Minibinder design against a DUF3343 domain-containing protein

The target is a DUF3343 domain-containing protein from a Christensenellaceae bacterium.

Target sequence: MKEELSLVIAFDATSDAFAAEDVFRQNGLSGRLIPLPESISAGCGLAWRAESNLEKELTDALKSIDITSAHIYYLIL

Starting binder: QNADFDEAFFPSEEQFRLFLIQHAIFQEALAALKSGSVSPEEVLKNAQKGIREQMPDNPKIEELLRQLKKFVKRILRIREKRKKKAAQ

Co-folded model of the target and the binder:
Amino acid sequence: MKEELSLVIAFDATSDAFAAEDVFRQNGLSGRLIPLPESISAGCGLAWRAESNLEKELTDALKSIDITSAHIYYLIL
Amino acid sequence: QNADFDEAFFPSEEQFRLFLIQHAIFQEALAALKSGSVSPEEVLKNAQKGIREQMPDNPKIEELLRQLKKFVKRILRIREKRKKKAAQ
């Protein structure tokens, strides 16, 4: 069994991460919050992990609640 | 289940526990705001009390309290925006 590429959206603020979780779930977008080390991110340490094909849908949802400072990574987890 | 959080991603059991506490508090505040059963001011006070009681040793507690207030304000703005759109 092989690990698969995941889309990871890292947030700068805790309030952004939890608001993003709410809007993603309201839009039926799969995924979950995971931690990232604070030394790698801008201090929040939270990210959304999702299937790699959801970038547009997830970023559109973030824009709808005025979250514009998220960082996108593709990682094997 | 997939909606549950995975301890293996956290650097320590303590950080996993602290994350679960703060996530639960934010989710309870969210549910209270959506139900409308209590005022937003009371929701914020109760959630801040929960943070102080359950995370008294958190060195970033004042920042977390500020983030909670920002979260409540954002949720209220989203709900107001949706009420206006639904009325059109």
């Amino acid at each position: 069994m092989k690990e698969e590429l995941s889309l990871v959206i890292a947030f700068d603020a805790t309030s952004d991460a939890f608001a993003a979780e709410d809007v993603f779930r309201q839009n039926g977008l799969s995924g979950r919050l995971i931690p990232l080390p604070e030394s790698i991110s801008a201090g929040c340490g939270l990210a959304w992990r999702a299937e790699s094909n959801l970038e547009k849908e997830l970023t559109d949802a973030l824009k709808s609640i005025d979250i514009t400072s998220a960082h996108i990574y593709y990682l094997i987890l | 289940q997939n909606a549950d959080f995975d301890e293996a991603f956290f650097p320590s059991e303590e950080q996993f526990r602290l994350f679960l506490i703060q996530h639960a508090i934010f989710q309870e505040a969210l549910a209270a705001l959506k139900s409308g059963s209590v005022s937003p001011e009371e929701v914020l006070k109760n959630a801040q009390k929960g943070i102080r009681e359950q995370m008294p040793d958190n060195p970033k507690i004042e920042e977390l309290l500020r983030q909670l207030k920002k979260f409540v304000k954002r949720i209220l703005r989203i709900r107001e925006k949706r009420k206006k759109k639904a009325a059109q």

Every structure and effect described here is a computed prediction, not a measurement.

Trial 1. K81M replaces a lysine in the binder's fourth helix that only grazes the target's Ser64. Predicted affinity is essentially unchanged from the starting design, which remains the baseline, the best design so far. Methionine makes the same faint contact, and the binder's Arg77 gains a salt bridge to the target's Asp66. The charge at position 81 appears dispensable.

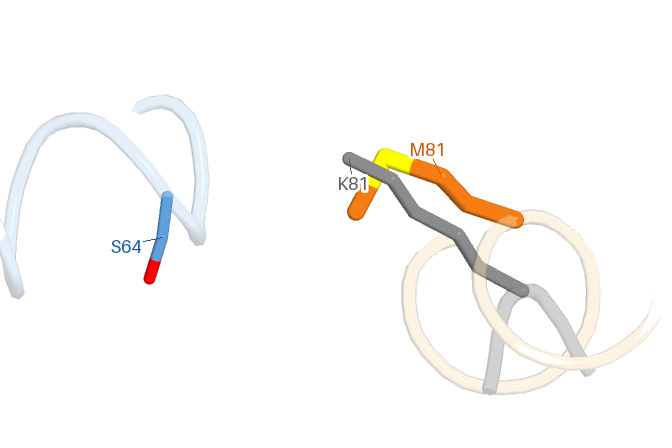
K81M beside the target's Ser64, with the old side chain in gray, the new one in orange and the target in blue. Throughout, dashed lines are the polar contacts of just the one model drawn; the text goes by what most predictions agree on, which may be fewer bonds.

Trial 2. In the binder's second helix, F19N removes a ring that rests against the target's Phe18, Leu33 and Leu46. The predicted loss is large, and the baseline stays. The variant cannot be placed reliably on the target. A small, polar asparagine is probably unable to cover this hydrophobic patch.

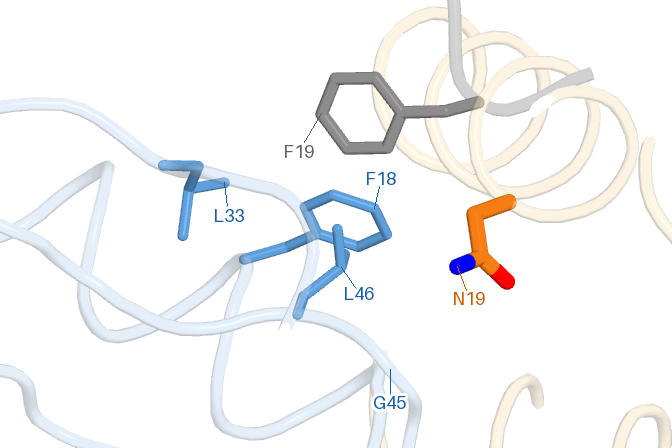
F19N with the target's Phe18, Leu33, Gly45 and Leu46.

Trial 3. L64Q changes a leucine in the binder's fourth helix that brushes the target's Thr14. The variant scores level with the baseline and is not kept. Glutamine makes no consistent contact with the target, which suggests that the leucine's light touch contributes little.

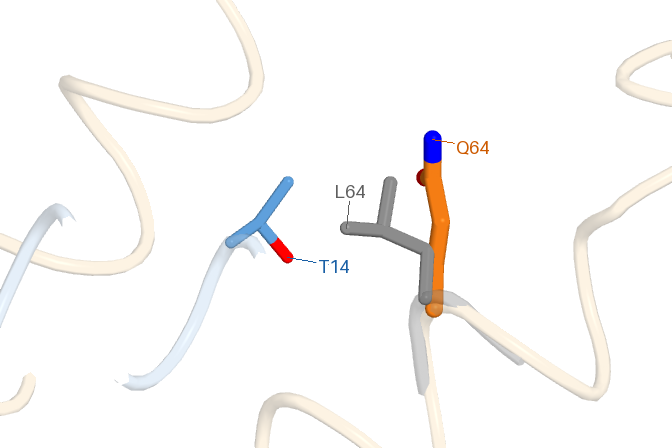
L64Q near the target's Thr14.

Trial 4. F71H alters a fourth-helix phenylalanine that lies against Ser15, Phe18 and Ala19 on a target helix. Predicted affinity falls, so Phe71 stays. Histidine keeps Phe18 and Ala19 but loses Ser15. Nearby, the binder's Lys70 gains a salt bridge to the target's Asp16, and its Arg74 trades a hydrogen bond to the target's Ile65 backbone for one to the Ser15 backbone. The smaller, more polar ring likely fills this site less well.

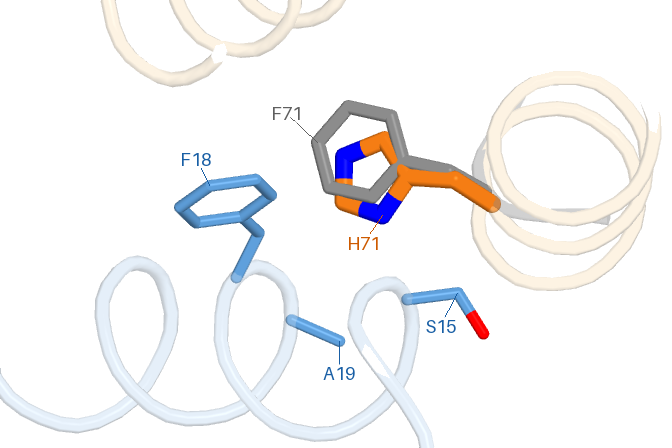
F71H with the target's Ser15, Phe18 and Ala19.

Trial 5. F26L replaces a phenylalanine in the binder's second helix that packs against the target's Phe18. The variant underperforms the baseline in silico and is dropped. Leucine still reaches Phe18, and the binder's Gln67 even adds a hydrogen bond to the target's Thr14, so the contacts do not account for the loss.

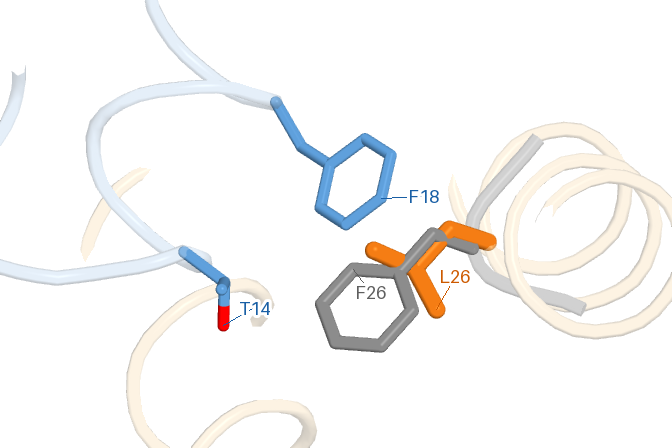
F26L with the target's Thr14 and Phe18.

Trial 6. F26V puts valine in place of the same binder ring, again next to the target's Phe18. Predicted affinity holds steady, and the baseline is retained. Valine keeps the Phe18 contact, while the binder's Arg74 gains packing on the target's Ala19 and its Gln67 loses packing on Ser15. A ring is apparently not essential here, though why valine fares better than leucine is unclear.

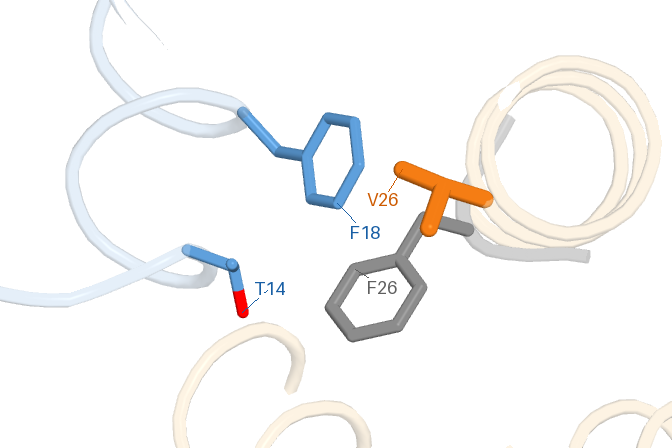
F26V with the target's Thr14 and Phe18.

Trial 7. K34G removes a second-helix lysine that forms a salt bridge with the target's Asp22. The modelled interface deteriorates sharply, and Lys34 is kept. No dependable bound arrangement emerges for the variant. Glycine both deletes the charge pair and tends to destabilize helices, and either effect could be responsible.

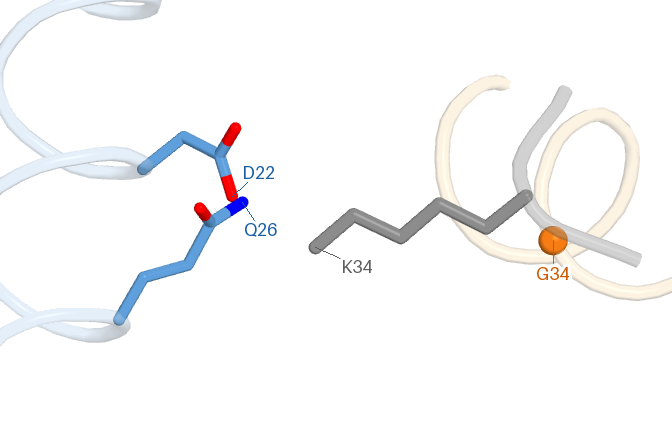
K34G overlaid on the earlier design's pose, with the target's Asp22 and Gln26.

Trial 8. A3E changes an alanine in the binder's first helix that has only a glancing contact with the target's Arg25. There is no clear predicted gain or loss, and the baseline stands. Glutamate grazes the target's Arg32 instead, without forming a salt bridge. The position seems too peripheral for the added charge to matter.

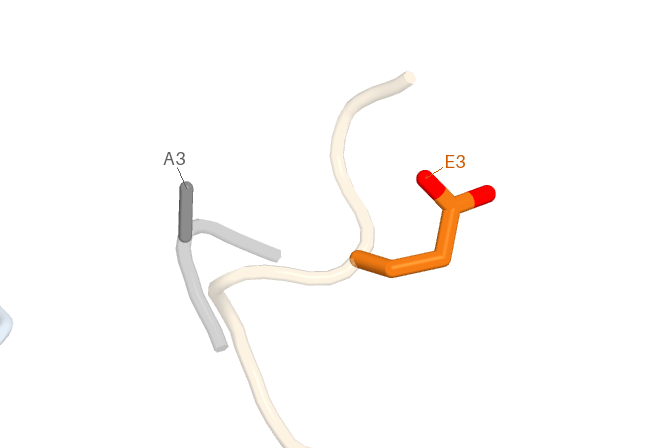
A3E, with the old binder overlaid on the new pose and no target residue near enough to show.

Trial 9. R82N shortens a fourth-helix arginine that donates a hydrogen bond to the target's Gln26. The variant performs about as well as the baseline in silico and is not adopted. Asparagine has no lasting contact with the target. The lost bond is probably worth little, as is common for polar contacts that water can replace.

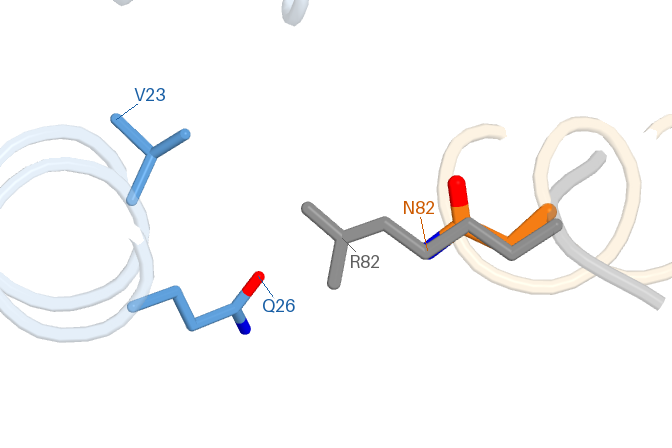
R82N with the target's Val23 and Gln26.

Trial 10. Also in the binder's fourth helix, K70Q replaces a lysine that leans on the target's Ser15. Predicted affinity hardly moves, leaving the baseline as it is. Glutamine only skims Ser15, and the binder's Gln67 loses its packing on that serine too. Neither this packing nor the lysine's charge appears to be important.

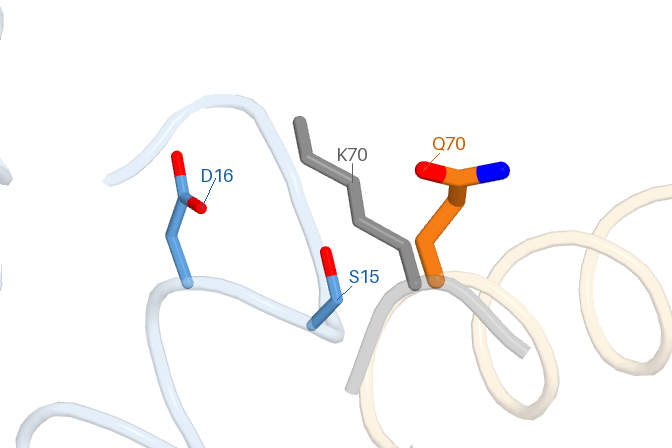
K70Q with the target's Ser15 and Asp16.

Trial 11. Q22V changes a glutamine in the binder's second helix that sits against the target's Phe18. The modelled interface is neither better nor worse, so Gln22 stays. Valine also packs on Phe18, and the binder's Gln67 again loses packing on the target's Ser15. Position 22 probably supplies a little surface against the ring, which either side chain can do.

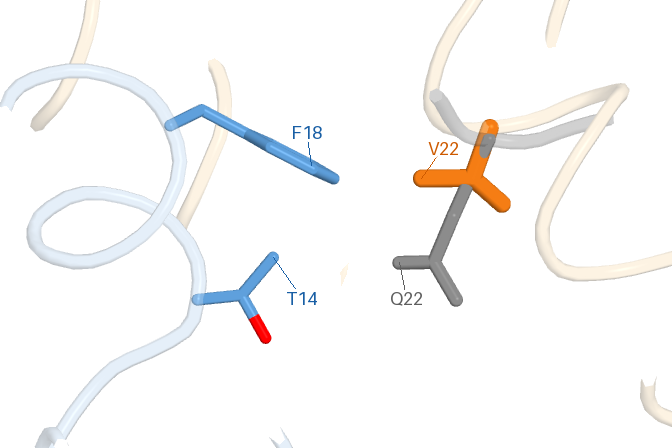
Q22V with the target's Thr14 and Phe18.

Trial 12. N2E replaces an asparagine at the start of the binder's first helix, in marginal contact with the target's Arg32. The variant scores about the same as the baseline and is set aside. Glutamate finds no stable partner on the target. As with A3E, an acid at this end of the binder seems to offer nothing.

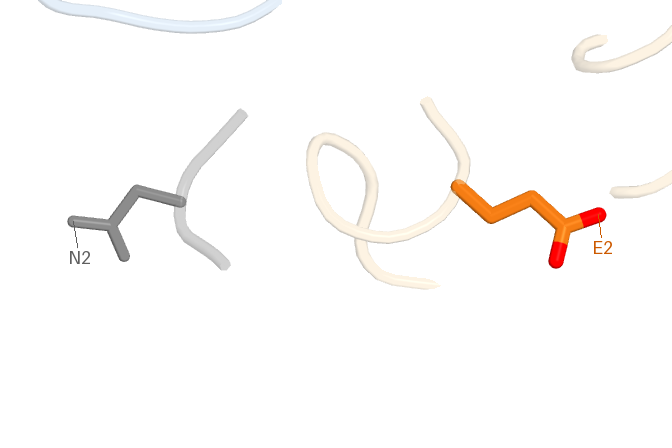
N2E, with the old binder overlaid on the new pose and no target residue within drawing range.

Trial 13. F71I returns to the binder phenylalanine that covers the target's Ser15, Phe18 and Ala19. Predicted affinity falls steeply, and the replacement is discarded. Isoleucine holds Ser15 and Ala19 but misses Phe18. The binder's Gln67 and Arg82 also lose hydrogen bonds to the target's Ser15 and Gln26, respectively. Together with the milder loss for histidine, this suggests that the site favors a large, nonpolar ring spanning all three residues.

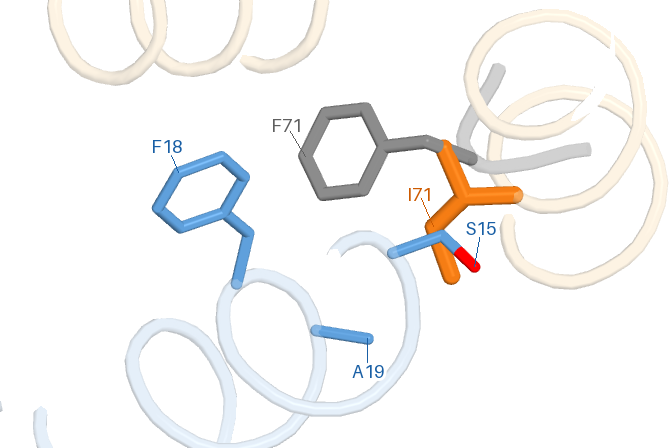
F71I with the target's Ser15, Phe18 and Ala19.

Trial 14. L30Y enlarges a leucine in the binder's second helix that packs against the target's Asp22. The variant scores below the baseline, which is retained. Tyrosine touches the target's Phe18, Ala19 and Asp22 and hydrogen bonds to Asp22, but the binder shifts. Its Phe19 and Gln22 leave the target's Phe18, and its Gln27 loses a hydrogen bond to Glu21. The bulky ring likely pushes the helix out of place, at a cost that new contacts do not repay.

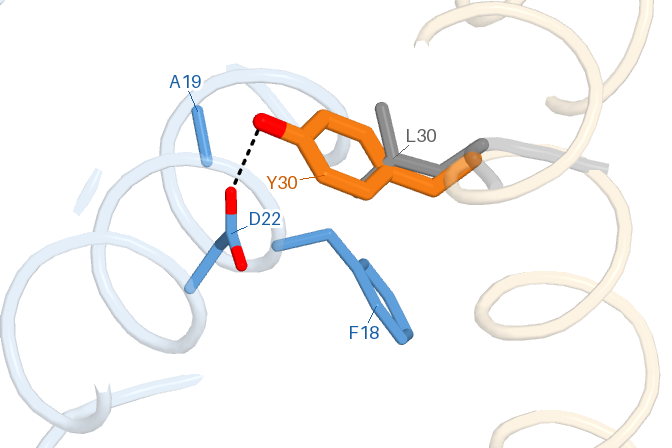
L30Y with the target's Phe18, Ala19 and Asp22, the old binder overlaid on the new pose.

Trial 15. R74K replaces a fourth-helix arginine that makes a salt bridge to the target's Asp16, hydrogen bonds to the Ile65 backbone and packs on Ile67. Predicted affinity rises, and this variant becomes the baseline. Lysine keeps the salt bridge, gives up the other two contacts and packs on the target's Ala19. The slimmer side chain may fit better beside the target helix while preserving the charge pair, though the contacts alone do not settle the reason.

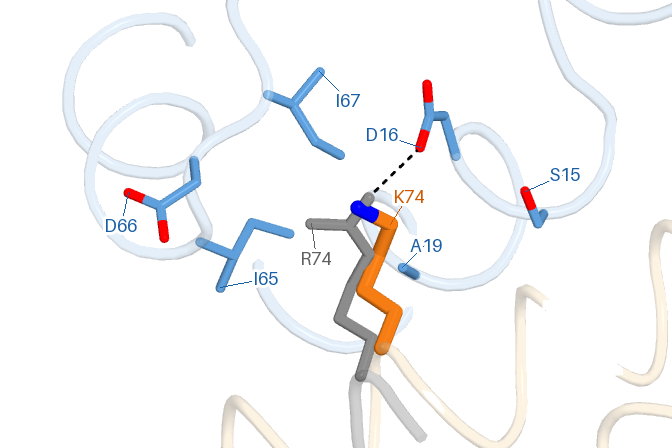
R74K with the target's Ser15, Asp16, Ala19, Ile65, Asp66 and Ile67.

Trial 16. On the new baseline, I78K changes an isoleucine in the binder's fourth helix that packs against the target's Ile65. A large predicted loss follows, so Ile78 stays. The lysine makes no consistent target contact, the binder moves, and its Lys74 comes away from the target's Ala19. The isoleucine pair probably forms a hydrophobic anchor that a flexible, charged side chain cannot maintain.

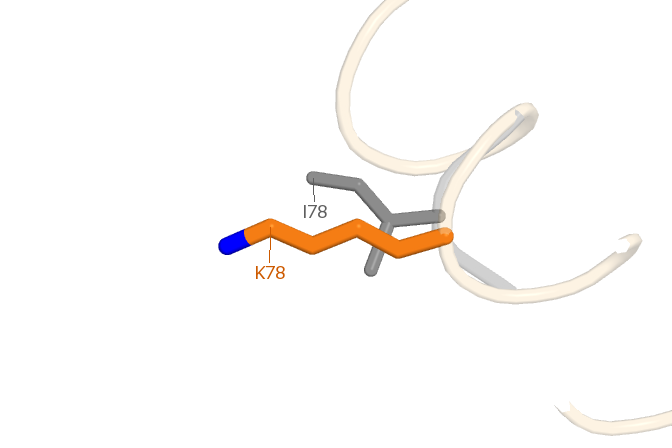
I78K, with the old binder overlaid on the new pose and no target residue close enough to draw.

Trial 17. L30Y is tried again, now with Lys74 present, replacing the binder leucine that rests on the target's Asp22. The variant underperforms the baseline in silico by a wide margin and is dropped. Tyrosine makes the same contacts as before, and the binder again shifts, with its Phe19 and Gln22 losing the target's Phe18 and its Gln27 losing the bond to Glu21. The repetition supports the inference that tyrosine is too bulky here.

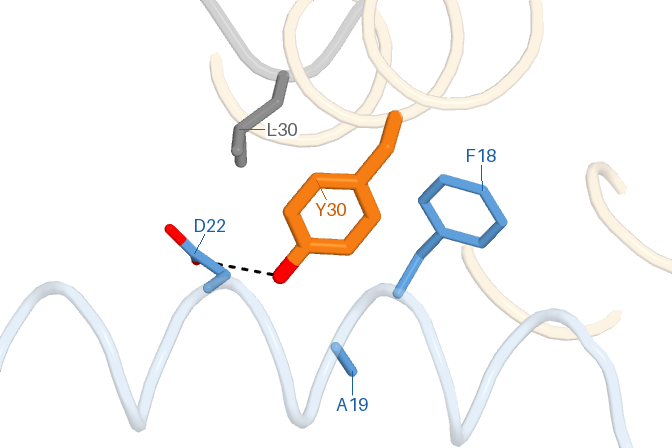
L30Y in the Lys74 design, with the target's Phe18, Ala19 and Asp22.

Trial 18. A8L replaces an alanine in the binder's first helix that has no regular contact with the target. The modelled interface improves, and Leu8 joins Lys74 in the baseline. Leucine lightly touches Pro37, Ser39 and Ile40 in a target loop. The binder's Phe19 trades the target's Phe18 for Pro35, its Phe10 and Phe9 leave Pro35 and Arg49, respectively, and its Ile75 gains Ala19. Because the leucine's own contacts are faint, the benefit may come from this wider repacking.

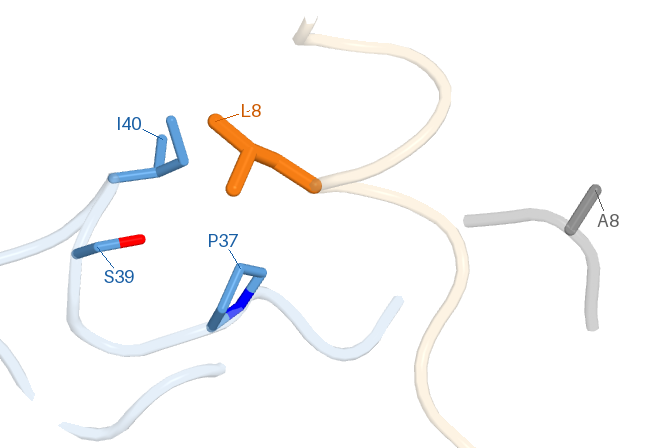
A8L with the target's Pro37, Ser39 and Ile40, the old binder overlaid on the new pose.

Trial 19. L30E puts an acid in place of the binder leucine that packs on the target's Asp22. The variant scores far below the baseline and is not kept. Its position on the target cannot be predicted with confidence. Glutamate probably repels Asp22, and it may also compete for the binder's Lys34, one helical turn away.

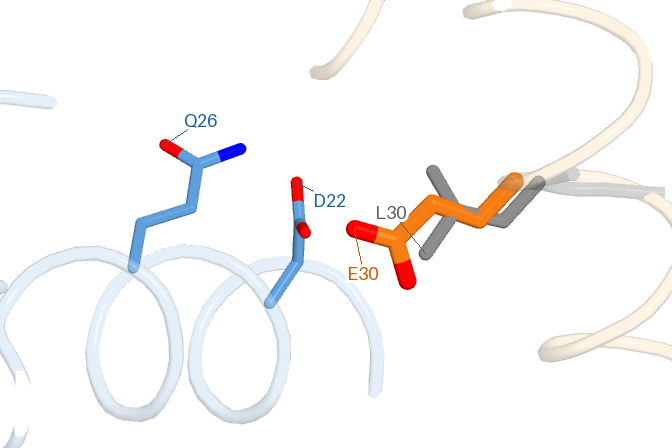
L30E overlaid on the earlier design's pose, with the target's Asp22 and Gln26.

The best design overall carries A8L and R74K. Its interface is predicted with confidence, and its predicted affinity is far above that of the starting binder.

Final binder: QNADFDELFFPSEEQFRLFLIQHAIFQEALAALKSGSVSPEEVLKNAQKGIREQMPDNPKIEELLRQLKKFVKKILRIREKRKKKAAQ

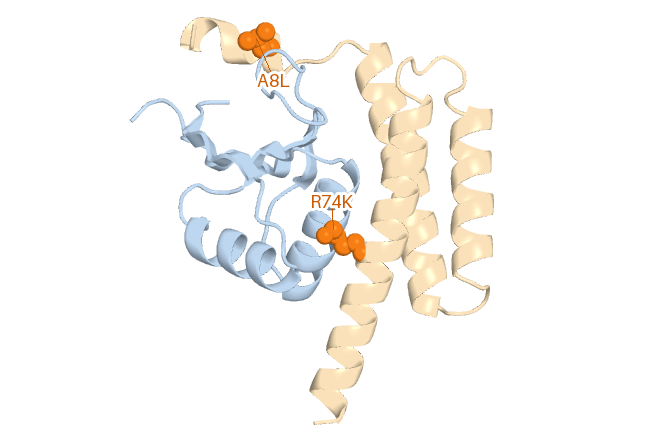
The final complex, with the target in pale blue, the binder in pale orange and the side chains changed by A8L and R74K as orange spheres.

The predictions favor a binder that surrounds the target's Phe18 and covers the hydrophobic surfaces on either side of its helix. The preferred side chains are phenylalanine at binder position 71, across the target's Ser15, Phe18 and Ala19; a large hydrophobe such as phenylalanine at 19, against Leu33, Pro35 and Leu46; and a nonpolar residue such as isoleucine at 78, against Ile65. Leucine is favored at 30, and over alanine at 8, near the target loop containing Ile40.

The target's acids are best met by binder lysines, at 34 for Asp22 and at 74 for Asp16. The binder's His23 and Gln27 hydrogen bond to the target's Glu21, and its Gln67 to Thr14 and Ser15, although these positions are untested. Binder positions 2, 3, 22, 64, 70, 81 and 82 each tolerate the one replacement tried, and 26 accepts valine but not leucine. The predictions argue against asparagine at 19, lysine at 78, histidine or isoleucine at 71, glycine at 34, and either a bulky ring or a negative charge at 30.